The target was a cAMP-binding protein from Caenispirillum, and the sequence used may represent only one domain of it. Its site consisted of a largely hydrophobic helical surface, bordered by strands and loops that contributed aromatic and charged side chains. The binder was a 68-residue miniprotein with two helices. All structures were modelled, and computation rather than experiment decided whether a mutation strengthened, weakened or maintained binding.

Target sequence: MSTSDTTSSAAPSAAVLAEALAHHPFFHDLPAPALERLAACAREARFDAGTQIFHAGGDADGFFVIRQGTVRVESKRPGSAGPAVLQTLHEGEILGWSWLTPPYRWAFDARAVGPTRVIALGGACLRAAFEADPLLGYRLVTRFAGVMGERLRAAHMRMLELDDGG

Starting binder sequence: FEEFLKGFKKIIDTYDEGLLTFDEIKDRKRKNLKDEKKNKKLKKEFSDLVDKLDKLIKDLKEEYKKKQ

Computed backbone of the complex, before any changes:
Amino acid sequence: MSTSDTTSSAAPSAAVLAEALAHHPFFHDLPAPALERLAACAREARFDAGTQIFHAGGDADGFFVIRQGTVRVESKRPGSAGPAVLQTLHEGEILGWSWLTPPYRWAFDARAVGPTRVIALGGACLRAAFEADPLLGYRLVTRFAGVMGERLRAAHMRMLELDDGG
Amino acid sequence: FEEFLKGFKKIIDTYDEGLLTFDEIKDRKRKNLKDEKKNKKLKKEFSDLVDKLDKLIKDLKEEYKKKQ
């Protein structure tokens, strides 16, 4: 009992993180050795409601998989009452791909709407893993491309709906 | 792989700029000719991005299969 009380605030083990990654839709069907290698780059993080997770121009040092909560991708508006909300992301989705390509800087802000739990995967760690195992890199990058395709098509549909509605 | 990332970067940049432009015009309640032209350009641009991304994915998957 006492050790579990003290360890409730401790970082989870790589095995626990690999299991958590395996249950996230983004990592579906990855083989166990790949999940373990990715878990070596991972840590849990929690954000209170309203917390800015990262900011535009900041160092894009990895990406996040959302396990619980909602994240808004935002751009600051000059002279307006609030930021432009460019995307809303939920549990089962990933946040951030600017870590994949130089100059590794975020284009937008990211903010937790309510209490949010994520797994953060470190970009430098991942890029080193890809150099050691190019097939791992292929597997992950292909999944990012799939996510981009989904988001591109959704944005295109919103642009088409503006014409129909307007 | 490196060629894919180069193409992916260009798509990301165009996507990001397009989201900003769309946000600028979608919040205006009144149409004007500049906004209509911008939305028409965005629609074409994003249709082209979908096609470009599909091609990049196909090329990457073919490269991977040949290495098995």

The first design changed the binder's phenylalanine 1 to tyrosine, and predicted affinity was much lower. From the loop preceding the first helix, Phe1 had rested against the target's Gly137, Tyr138 and Val141. Tyrosine no longer reached Tyr138, and distant contacts with target Ala84 and Leu86 also disappeared. The added hydroxyl may have suited this nonpolar patch poorly.

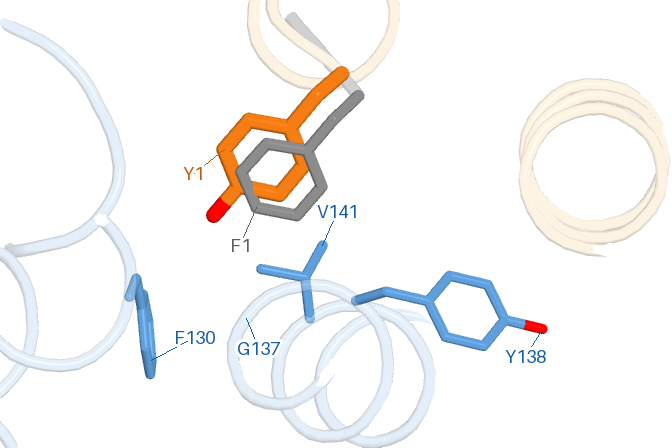
Phenylalanine 1 to tyrosine, with the old side chain in gray, the new one in orange, and target Phe130, Gly137, Tyr138 and Val141 in blue. The close-ups each come from a single predicted structure, whose polar contacts are dashed; the discussion ignores those that don't recur across predictions.

Mutating leucine 19 to lysine in the first helix lowered predicted affinity sharply. Leucine had packed against Leu86 in a target strand, whereas lysine formed a hydrogen bond to that residue's backbone. Binder Ile11, Tyr15 and Phe22 each lost some packing as well. The polar bond apparently could not compensate for the loss of hydrophobic contact.

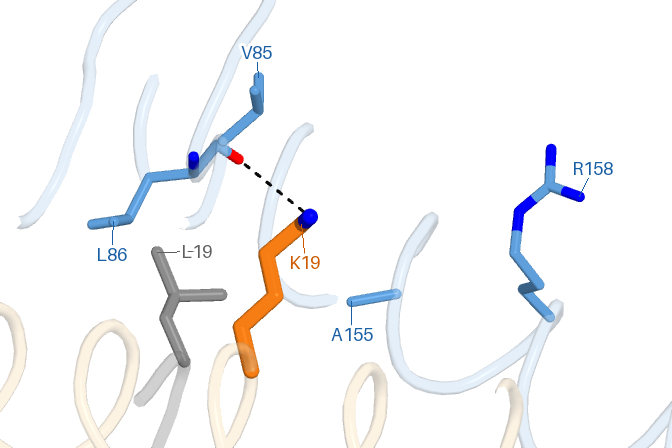
Leucine 19 to lysine, beside target Val85, Leu86, Ala155 and Arg158.

With isoleucine 12 changed to leucine, predicted affinity was lower. Both isomers touched the target's Trp97 and Met148 from the first helix, but binder Phe8 parted from target Phe144, and Ile11 from Met148. Moving the branch point of the side chain probably disturbed the fit of its neighbours.

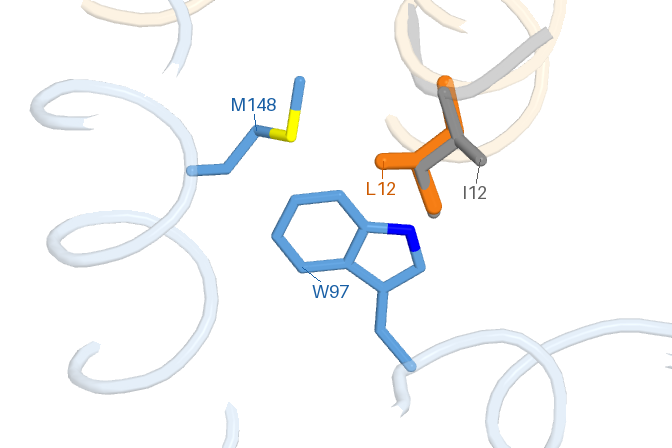
Isoleucine 12 to leucine, with target Trp97 and Met148.

Asparagine 39 to valine, in the second helix, left predicted affinity essentially unchanged. Asparagine had hydrogen-bonded to the target's Asp163 and the backbone of Met159, while valine only grazed Leu162 and Asp163. Those peripheral bonds seemed to contribute little, perhaps because water could replace them. The starting sequence remained the best design so far.

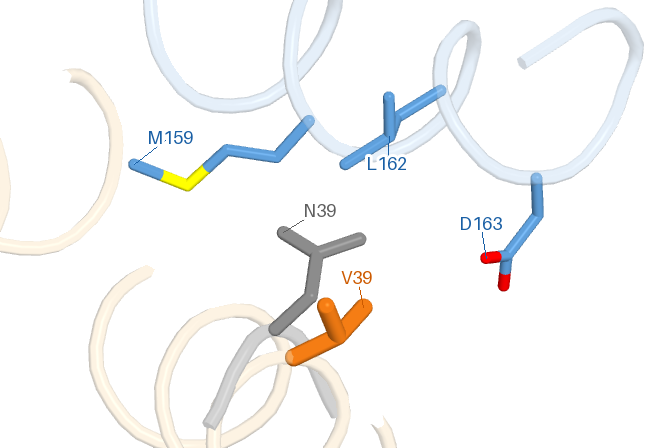
Asparagine 39 to valine, near target Met159, Leu162 and Asp163.

Predicted affinity was far lower after glycine 18 was mutated to asparagine. This first-helix glycine had scarcely touched the target's Met159, yet the mutant could not be placed reliably on the target. So slight an original contact did not explain the loss.

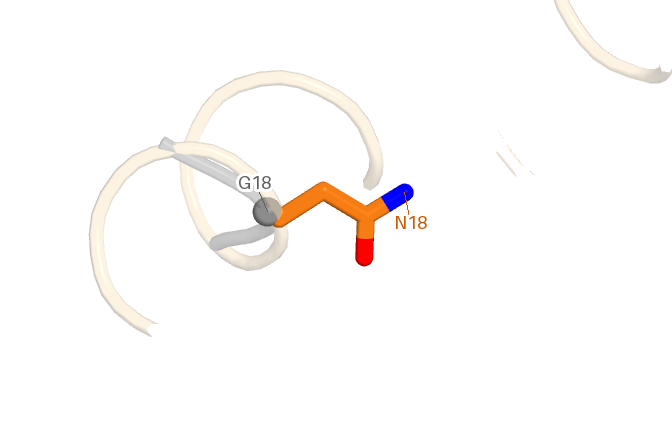
Glycine 18 to asparagine, with no target residue close enough to be drawn.

The design carrying aspartate 16 to valine had much lower predicted affinity. Valine kept the aspartate's contact with Phe108 in a target loop, but earlier in the first helix, Phe8, Ile11 and Tyr15 lost packing against target Phe144, Met148 and Arg151, respectively. A β-branched side chain may have shifted the helix, outweighing any benefit of a nonpolar group beside the aromatic ring.

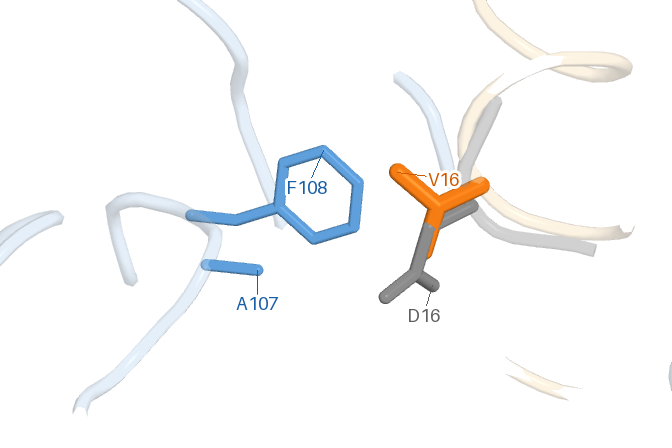
Aspartate 16 to valine, next to target Ala107 and Phe108.

Changing leucine 60 to glutamine also gave far lower predicted affinity. Leucine had lain against the target's Tyr138 from the second helix, and with glutamine no dependable binding arrangement emerged. The amide may have disrupted a hydrophobic cluster supporting the interface, the binder's own fold, or both.

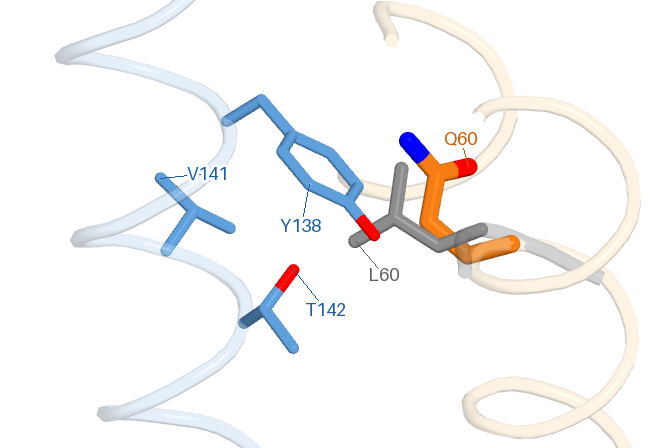
Leucine 60 to glutamine, with target Tyr138, Val141 and Thr142.

When isoleucine 57 was shortened to valine, predicted affinity was higher. Isoleucine had packed on the target's Ala145, which valine touched only lightly. No new contact accounted for the gain, although the smaller side chain may have let the second helix settle more comfortably. This became the best design so far, and Val57 was carried forward.

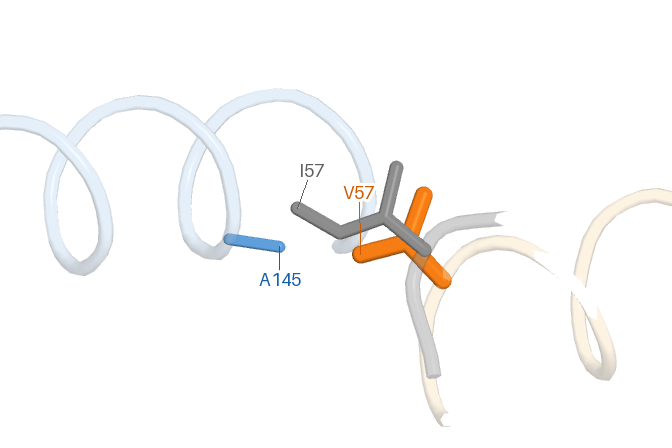
Isoleucine 57 to valine, opposite target Ala145.

On that background, lysine 43 to leucine made little difference to predicted affinity and was not retained. The second-helix lysine had formed a salt bridge with target Asp163 and packed against Met159 and Leu160. Leucine preserved that packing and a backbone hydrogen bond to His156, and replaced the bridge with nonpolar contact to His156 and Asp163. The charge appeared dispensable.

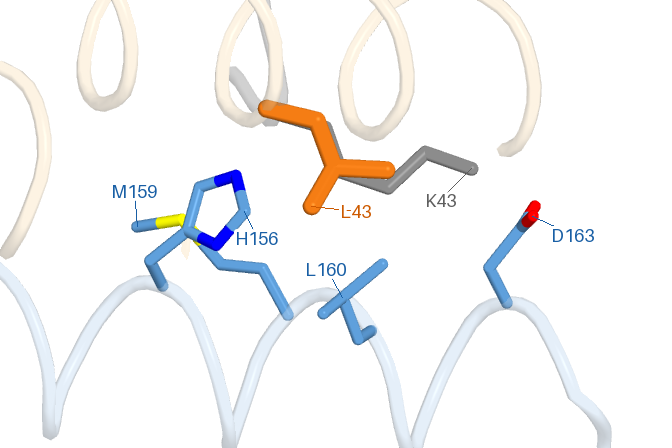
Lysine 43 to leucine, among target His156, Met159, Leu160 and Asp163.

Predicted affinity stayed about level for valine 50 to threonine, so valine was kept. It had packed against the target's Arg153, whereas the similarly shaped but more polar threonine merely brushed Leu152. The salt bridge from binder Asp54 to Arg153 was lost too, suggesting that this part of the second helix tolerated some loosening.

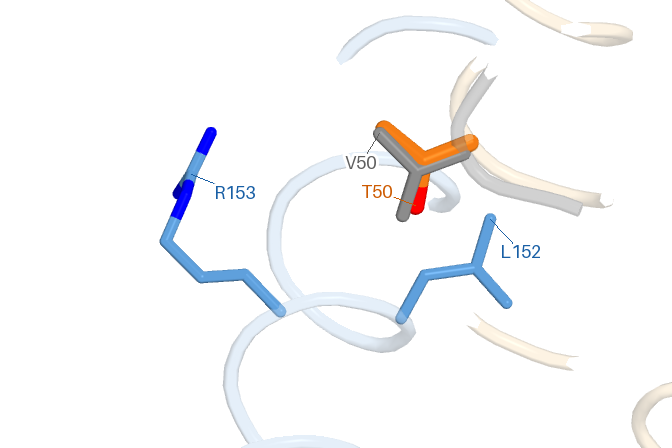
Valine 50 to threonine, facing target Leu152 and Arg153.

The mutation of phenylalanine 1 to methionine produced higher predicted affinity. Methionine gave up the contact with target Gly137 but held on to Val141 and, unlike the earlier tyrosine, to Tyr138. A flexible, nonpolar chain probably adapted to this patch better than either ring. Met1 joined Val57 in the best design so far.

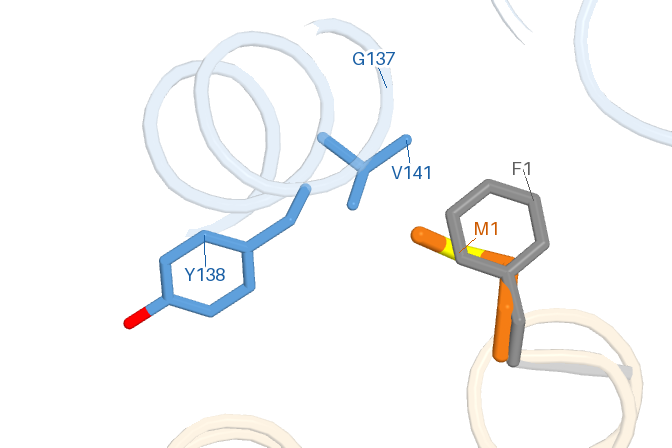
Phenylalanine 1 to methionine, against target Gly137, Tyr138 and Val141.

For glycine 18 to arginine, predicted affinity was much lower. In place of glycine's faint contact with target Met159, arginine found no consistent partner. Binder Tyr15 lost its hydrogen bond to target Gln87, and Asn39 and Lys43 lost hydrogen bonds as well, although Asp27 gained a salt bridge to Arg77. Together with the asparagine result, this suggested that a sizeable polar side chain here disturbed the binder's own packing.

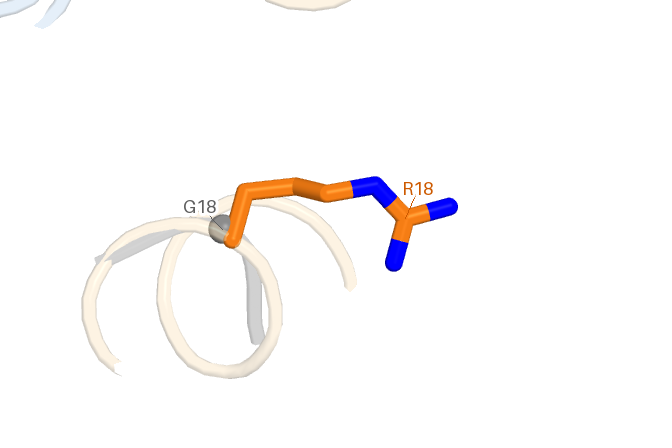
Glycine 18 to arginine, with no target residue within drawing distance.

Lysine 43 to threonine gave roughly the same predicted affinity and was set aside. Threonine lacked both the salt bridge to target Asp163 and the packing on Met159, but kept the backbone hydrogen bond to His156 and touched His156 and Leu160. As with leucine, the result implied that side-chain identity mattered little here.

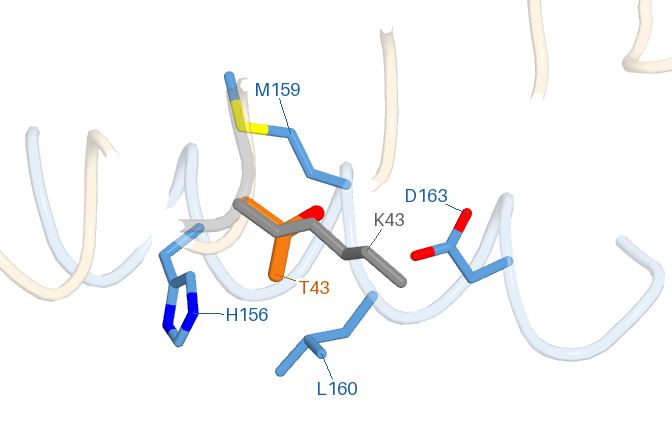
Lysine 43 to threonine, alongside target His156, Met159, Leu160 and Asp163.

Replacing leucine 53 with arginine left predicted affinity comparable, and leucine stayed. It had packed on the target's Ala145 and Met148 from the second helix. Arginine instead lay against Gly149 and Leu152 and hydrogen-bonded to the Gly149 backbone, while bringing its positive charge near target Arg153. The new interactions may have offset the repulsion and the lost packing.

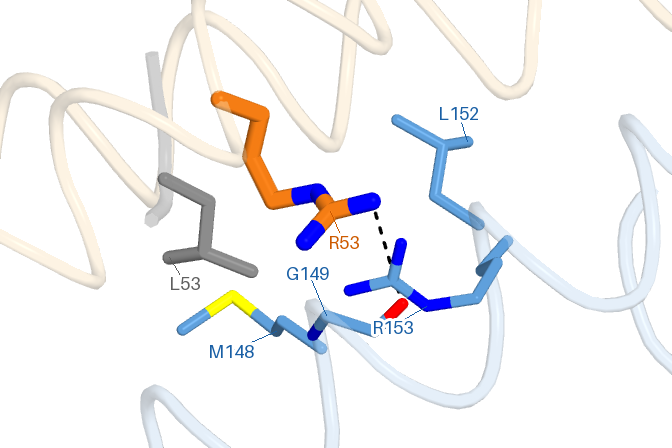
Leucine 53 to arginine, with the old binder laid onto the new pose and target Met148, Gly149, Leu152 and Arg153 shown.

Predicted affinity was higher with tyrosine 64 mutated to phenylalanine. Late in the second helix, tyrosine had contacted the target's Pro134, Leu135 and Tyr138. Phenylalanine left Pro134, kept the others and reached Arg139 and Thr142, so removing the hydroxyl probably allowed the ring to seat better. Binder Met1 and Phe4 gained interactions with Tyr138, but the same shifts had accompanied Arg53 without a net benefit. Phe64 was added to the best design so far.

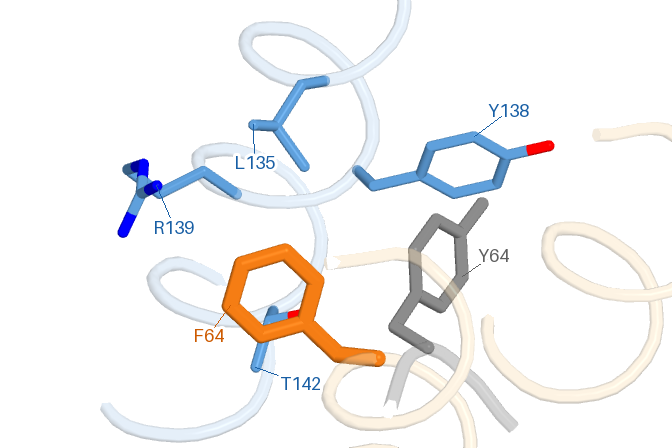
Tyrosine 64 to phenylalanine, with the old binder laid onto the new pose, beside target Leu135, Tyr138, Arg139 and Thr142.

The design with serine 47 to tyrosine showed no appreciable change in predicted affinity and was not adopted. Serine had hydrogen-bonded from the second helix to target His156, whereas tyrosine packed against His156 and Met159. Polar bonding and aromatic packing seemed about equally useful there.

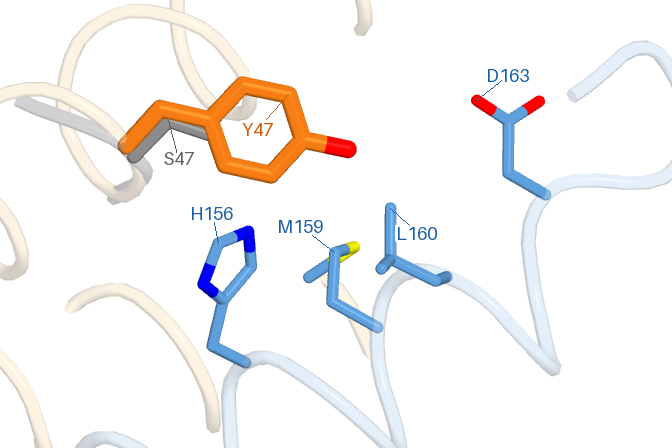
Serine 47 to tyrosine, near target His156, Met159, Leu160 and Asp163.

After phenylalanine 64 was changed to isoleucine, predicted affinity was lower. Isoleucine still met the target's Leu135, Tyr138 and Arg139 but no longer Thr142, and contacts along the binder's first helix were rearranged. Being nonpolar was apparently insufficient without the reach and flat face of the phenyl ring.

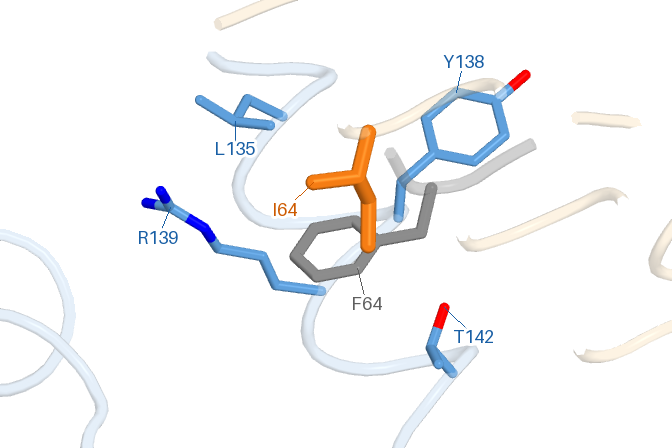
Phenylalanine 64 to isoleucine, with the old binder laid onto the new pose and target Leu135, Tyr138, Arg139 and Thr142 drawn.

Tyrosine 15 to asparagine resulted in far lower predicted affinity. From the first helix, tyrosine had hydrogen-bonded to the target's Gln87 and packed against Trp97, Met148, Arg151 and Leu152. The mutant yielded no trustworthy model of the complex, plausibly because a short amide could neither fill this pocket nor span it to Gln87.

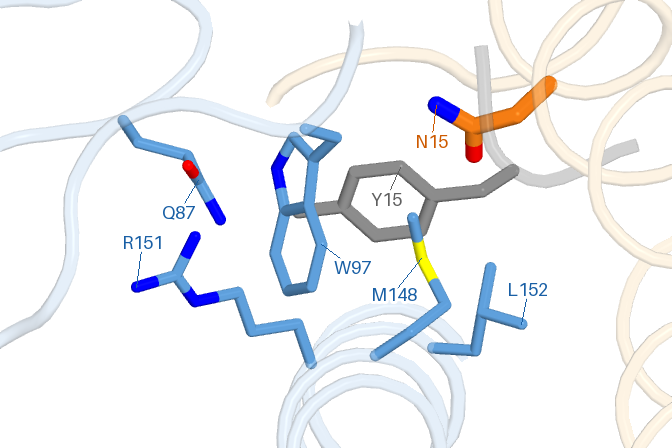
Tyrosine 15 to asparagine, surrounded by target Gln87, Trp97, Met148, Arg151 and Leu152.

With tyrosine 15 to glutamine, predicted affinity was again much lower. Of the tyrosine's partners on the target, glutamine retained only Leu152, and the hydrogen bond to Gln87 was gone. The longer amide thus seemed no substitute for the ring and its hydroxyl, although these designs did not separate the contributions of the two.

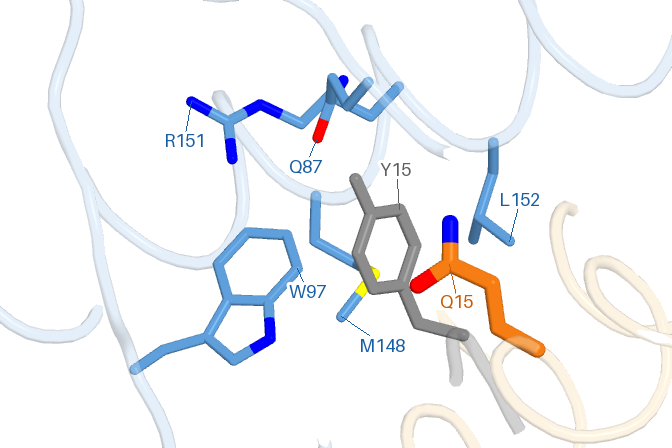
Tyrosine 15 to glutamine, with target Gln87, Trp97, Met148, Arg151 and Leu152.

The best design overall combined isoleucine 57 to valine, phenylalanine 1 to methionine and tyrosine 64 to phenylalanine. Its predicted affinity was much higher than that of the starting binder, and its interface was modelled with confidence.

Final binder sequence: MEEFLKGFKKIIDTYDEGLLTFDEIKDRKRKNLKDEKKNKKLKKEFSDLVDKLDKLVKDLKEEFKKKQ

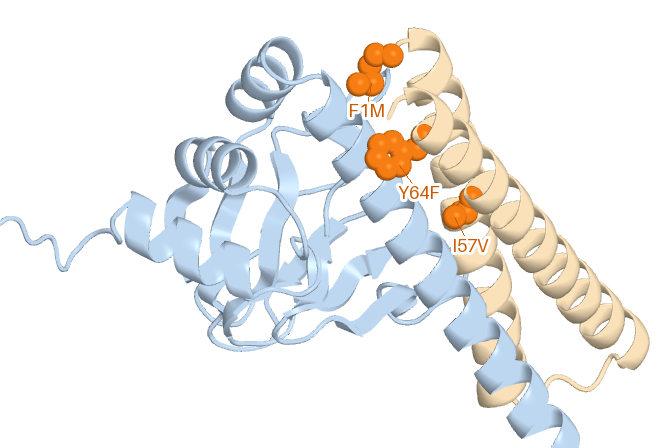
The whole final complex, with the target in pale blue, the binder in pale orange and the side chains that differ from the start as orange spheres.

Taken together, the predictions favored a closely fitted hydrophobic interface. At its centre, binder Tyr15 packed among target Trp97, Met148, Arg151 and Leu152 while bonding to Gln87, with Ile12 preferred beside Trp97 and Leu19 against Leu86. Binder Phe8 and Phe46 also packed extensively, though neither was varied. Along the target helix from Leu135 to Ala145, the preferred side chains were nonpolar and of particular shapes: flexible methionine at binder position 1, compact valine at 57, leucine at 60 and a phenyl ring at 64. Positions 39, 43, 47, 50 and 53 accepted other chemistry without predicted gain. The changes to avoid were amides at 15 and 60, lysine at 19, tyrosine at 1, leucine at 12, isoleucine at 64, and replacement of Asp16 with valine or of Gly18 with a sizeable polar residue.